Side-chain changes in a minibinder against adenylyl-sulfate kinase

Target, a bacterial adenylyl-sulfate kinase: MKHQAHVYWLTGLSDSGKSTMCNMLVNHLRDQGRSIIQLDGDEIRAVVGAVKAHTRDDRLALAMRYSKMCKMLSDQGFDVAIATISLFDEVHQWNRDNLPGYCEIFLDVPLDELRRRDTKGIYQRLERDEITNVAGVDLKVDFPKNPDIRLMYNPTMGETETFLELIRQLKELGMVQ

Starting binder, 63 residues: MKKKKKKKKEKKKENEKNLLHIIDSLKDFGDDSKKAIKFLVKAFHKAGLIDSEVKIDFFQSVT

The site was largely hydrophobic. Target M69, M72, L73 and F78 formed one patch, bordered by R65 and Q76, and target I37, L39, I44, V47 and V48 extended the surface. The binder covered it with two helices and a loop.

Every structure and binding effect described here is a computer prediction, not a measurement. Each mutant was made from, and compared with, the best design so far, called the reference. Changes always refer to the binder.

Mutant 1. D32E/L40M/F44R was predicted to bind far worse and was dropped. Binder D32 had formed a salt bridge with target R65, L40 had touched target M69 and L73, and F44 had rested on target I37, L73 and F78. The mutant could not be placed reliably. Burying a charged arginine was a plausible cause, though the three changes were not separated.

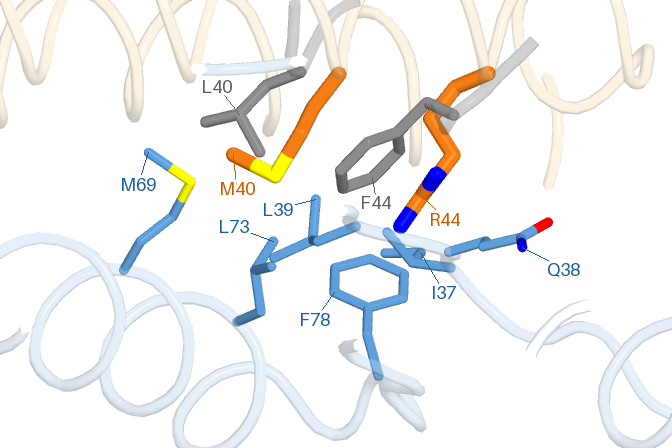
F44R and L40M, overlaid on the earlier pose near target I37, M69, L73 and F78, with old side chains gray, new ones orange and target residues blue. Here and below, any dashes link polar atoms that lie close in one sampled model; a bond that most other predictions lack is treated as absent in the text.

Mutant 2. K35Q left predicted binding about the same and was not kept. In the second helix, lysine had reached target V47 and V48, while glutamine reached only V47. The positive charge appeared dispensable beside these nonpolar residues.

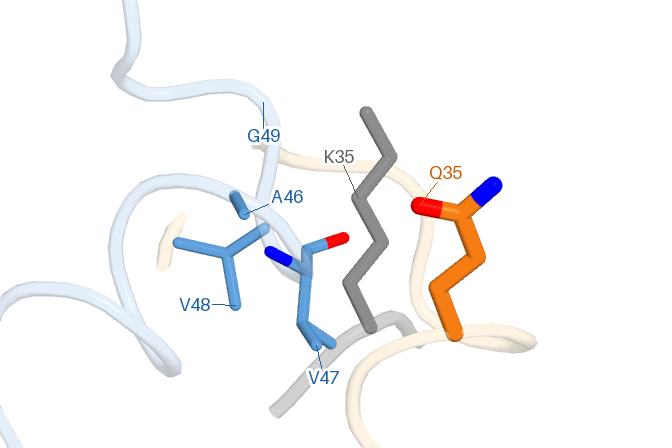
K35Q beside target V47 and V48.

Mutant 3. L49I was predicted to weaken binding, so leucine stayed. From the binder's loop it had nestled against target S35, I37 and F78, whereas isoleucine gave no trustworthy pose. Isoleucine is similarly hydrophobic but branches nearer the backbone, so shape probably mattered.

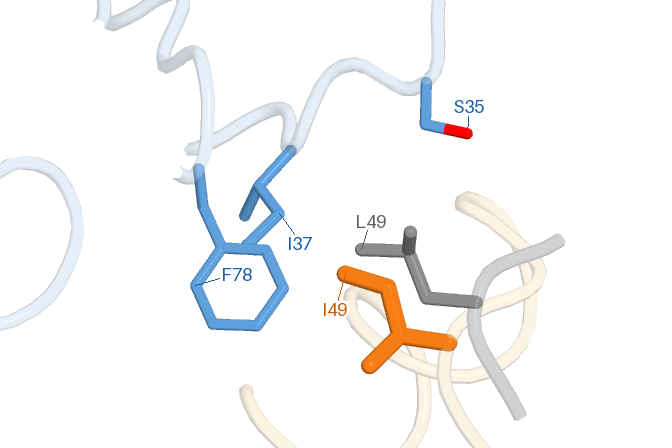
L49I with target S35, I37 and F78.

Mutant 4. L40Y was expected to be a weaker binder and was discarded. Leucine had fitted against target M69 and L73, and with tyrosine the binder's position became uncertain. A rigid ring with a polar tip may have suited this nonpolar spot poorly.

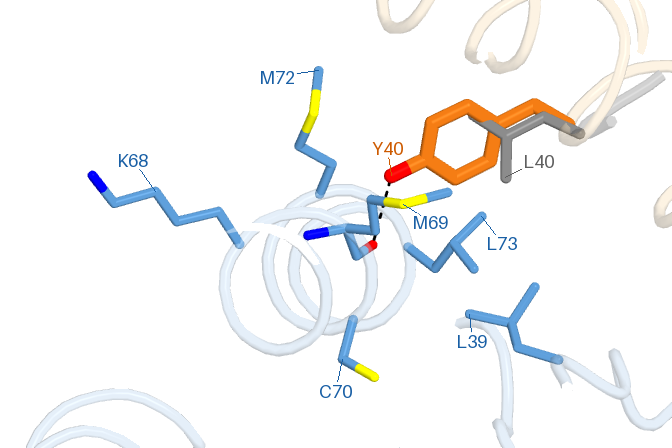
L40Y near target L39, M69, M72 and L73.

Mutant 5. N18K was predicted to improve binding and became the reference. Asparagine, in the first helix, had touched only target F78. Lysine kept that contact, lay against target Q76 and hydrogen-bonded to its backbone. Its length presumably let it pack with its carbon chain while reaching a polar partner.

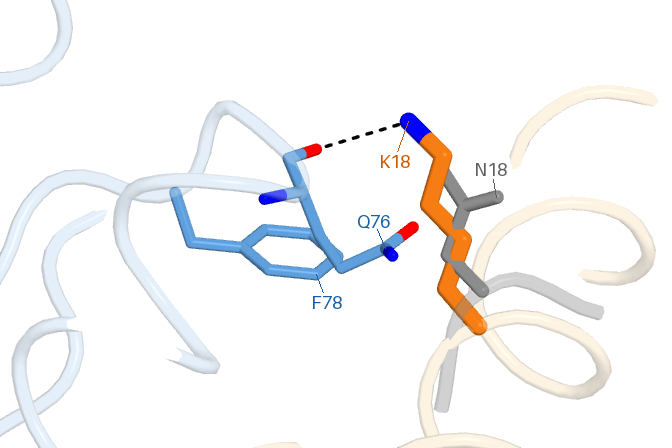
N18K with target Q76 and F78.

Mutant 6. S25L/D32E/V41A was predicted to impair binding and was set aside. Binder position 25 still touched target M72, position 32 still touched target V48, and position 41 remained without a lasting contact. Binder I22 lost target F78, which may have contributed, but no single change could be blamed.

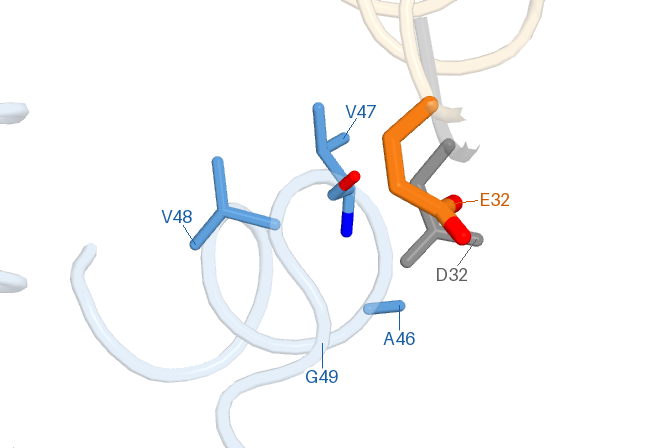
D32E near target V47, V48 and G49.

Mutant 7. I37S was expected to be a stronger binder and replaced the reference. Neither side chain at this second-helix position held a steady target contact. Elsewhere, binder F29 gained packing and a backbone hydrogen bond with target R65, so the benefit may have come indirectly, from a shift in how the helices sat.

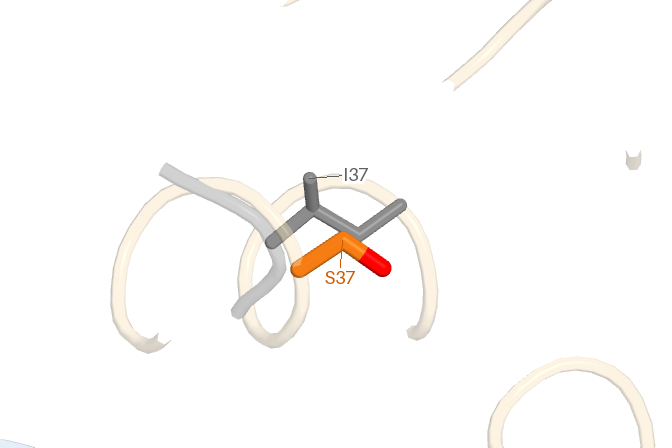
I37S, with no target residue close enough to be drawn.

Mutant 8. D32S/F44L made little difference to predicted binding and was not adopted. Serine kept the contact with target V48 and added a hydrogen bond to its backbone. Leucine retained target I37 and F78 but fell short of L73, while binder F39 gained target E43. Gains and losses may have cancelled.

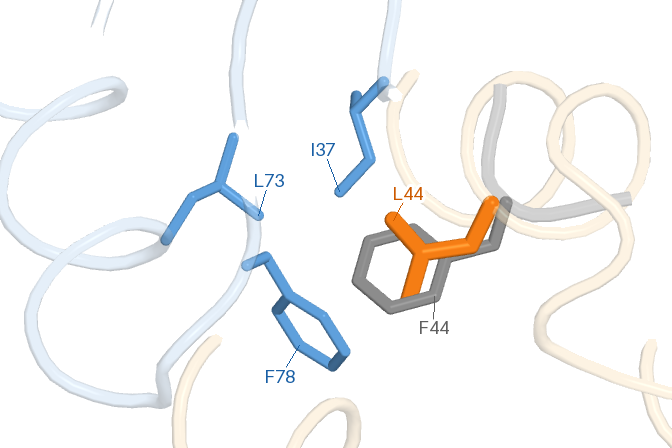
F44L with target I37, L73 and F78.

Mutant 9. A36V was predicted to bind about as well as the reference, which stood. Alanine, in the second helix, had only grazed target V48. The larger valine reached target M69, but binder F39 lost target V47, apparently trading one hydrophobic contact for another.

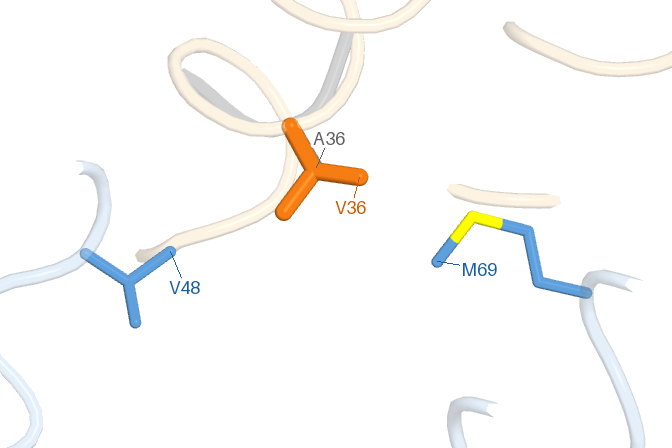
A36V near target V48 and M69.

Mutant 10. K18P/L26F was predicted to weaken binding greatly and was rejected. Proline stayed against target Q76 and F78 but lost lysine's hydrogen bond. Phenylalanine pressed on target M69, which leucine had only brushed. Binder I22 lost target Q76 and F78, and binder S25 lost target M72. A proline kink, a bulky ring or both may have displaced the first helix.

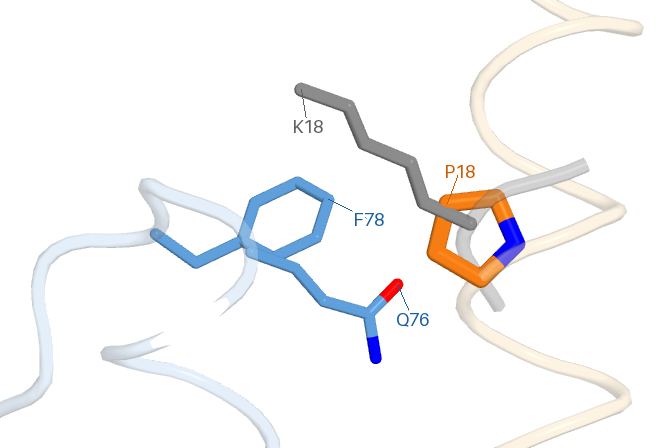
K18P beside target Q76 and F78.

Mutant 11. K46W was predicted to bind worse, and lysine was retained. Both side chains only skimmed target R30, and neighboring binder A47 lost its contact with target I37. The large ring seemed to find no surface to cover, and may have disturbed the end of the second helix.

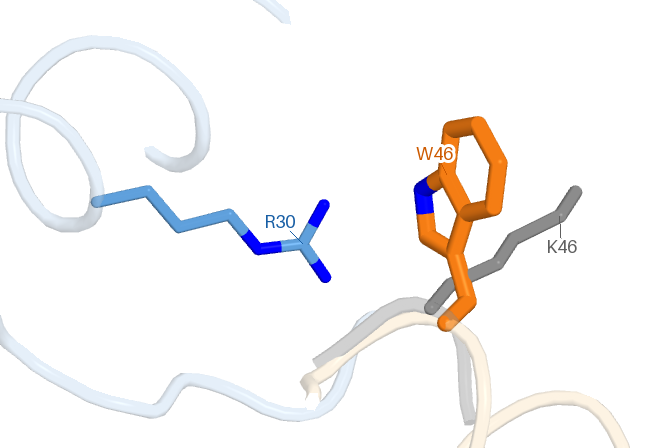
K46W near target R30.

Mutant 12. A47P was expected to be a much weaker binder and went no further. Alanine had sat against target I37, but the mutant had no dependable pose. Proline lacks the backbone NH needed late in a helix, so it probably distorted this turn and the adjoining loop.

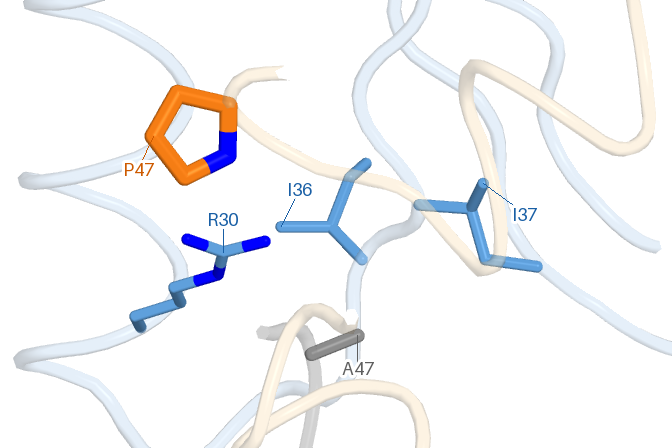
A47P, overlaid on the earlier pose near target R30, I36 and I37.

Mutant 13. F29W/F44L was predicted to strengthen binding, and both changes were carried forward. Binder F29 had touched target R65, K68 and M72, with a backbone hydrogen bond to R65. Tryptophan instead lay on target R65 and M69, surfaces that plausibly suited its broader ring. Leucine again gave up target L73, and binder F39 again gained target E43. The neutral result of D32S/F44L pointed toward tryptophan, but neither change was tested alone.

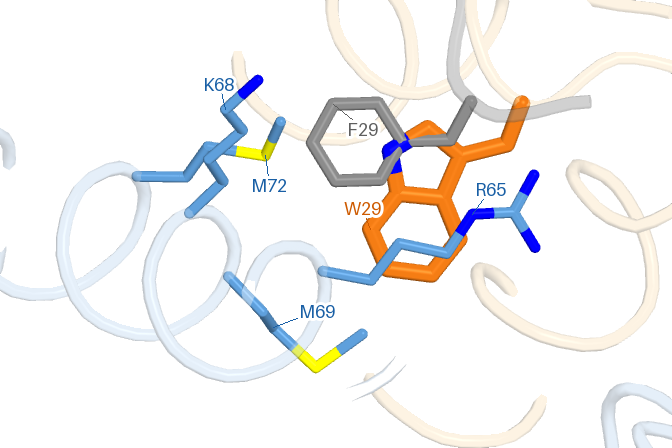
F29W with target R65, K68, M69 and M72.

Mutant 14. K35P/E53Q/V54S was predicted to bind better and became the reference. Proline touched target V47 as lysine had, and binder D32 gained packing against target R65. Positions 53 and 54, in the third helix, had no lasting target contact before or after. Proline is more easily accommodated near a helix's start, as here, but the contacts did not reveal which change helped.

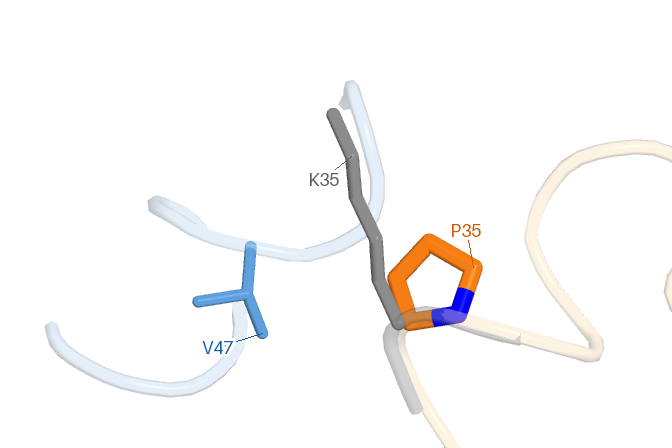
K35P beside target V47.

Mutant 15. N15L/I22G was predicted to impair binding severely and was dropped. Leucine kept asparagine's contact with target F78. Isoleucine had spanned target M72, L73, Q76 and F78, whereas glycine scarcely reached M72 and Q76. Binder S25, L26 and W29 all lost target M72, despite gains elsewhere for W29 and L40. Removing a central side chain, and loosening the helix with glycine, was the likelier cause.

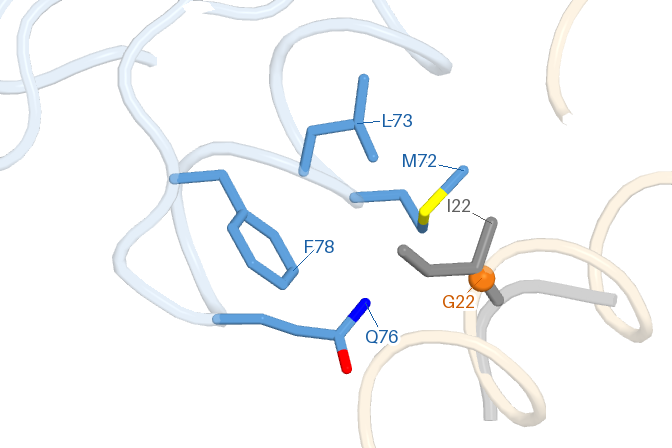
I22G with target M72, L73, Q76 and F78.

Mutant 16. F39Y left expected binding essentially unchanged, so phenylalanine stayed. Both rings lay across target L39, E43, I44 and V47. Tyrosine added hydrogen bonds to target E43 and the backbone of target D40, which perhaps only repaid the cost of taking its hydroxyl out of water.

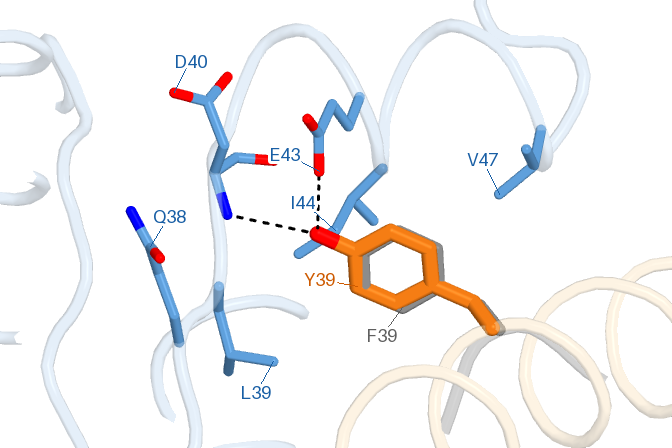
F39Y among target L39, D40, E43, I44 and V47.

Mutant 17. V41I was predicted to bind much like the reference and was not kept. Neither residue made a steady target contact from the second helix, so the extra carbon apparently had little to offer the interface.

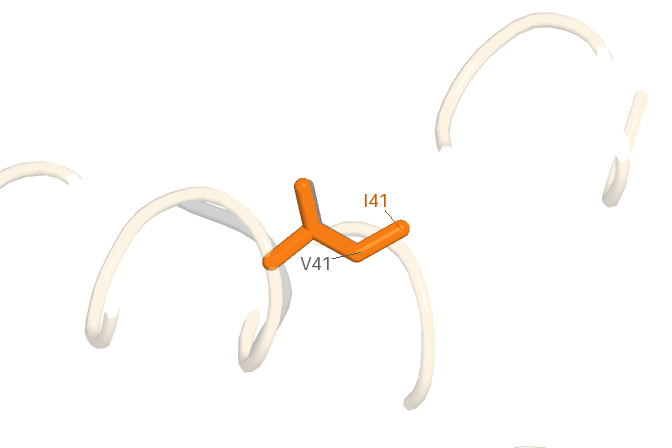
V41I, with no target residue near enough to be shown.

The best design overall was mutant 14, carrying N18K/F29W/K35P/I37S/F44L/E53Q/V54S. It had a confidently modelled interface and was predicted to bind far better than the starting binder.

Final binder: MKKKKKKKKEKKKENEKKLLHIIDSLKDWGDDSKPASKFLVKALHKAGLIDSQSKIDFFQSVT

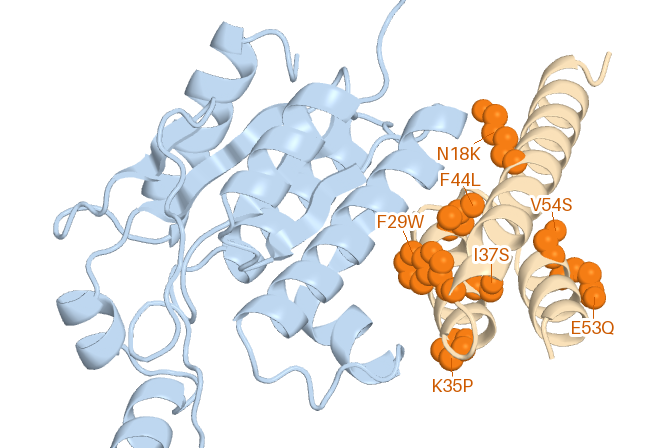
The final complex, with the target pale blue, the binder pale orange and side chains that differ from the start as orange spheres.

For this target, the predictions favored broad hydrophobic coverage with polar contacts at its edges. On the binder's first helix, that meant a long hydrogen-bond donor at 18 for target Q76, a substantial aliphatic residue at 22 across target M72, L73 and F78, and a large aromatic at 29 against target R65 and M69. On the second helix, the best design used D32 to pair with target R65, an aromatic at 39 over target L39, I44 and V47, and leucine at 40 against target M69. Leucine or phenylalanine at 44, alanine at 47 and leucine at loop position 49 covered target I37 and F78. Away from the interface, serine was preferred to isoleucine at 37.

The predictions disfavored tyrosine at binder position 40, tryptophan at 46, proline at 47 and isoleucine at 49. Proline at 18, glycine at 22 and arginine at 44 were also suspect, although each came with other changes. Extra hydrogen bonds or bulk did not by themselves ensure better predicted binding.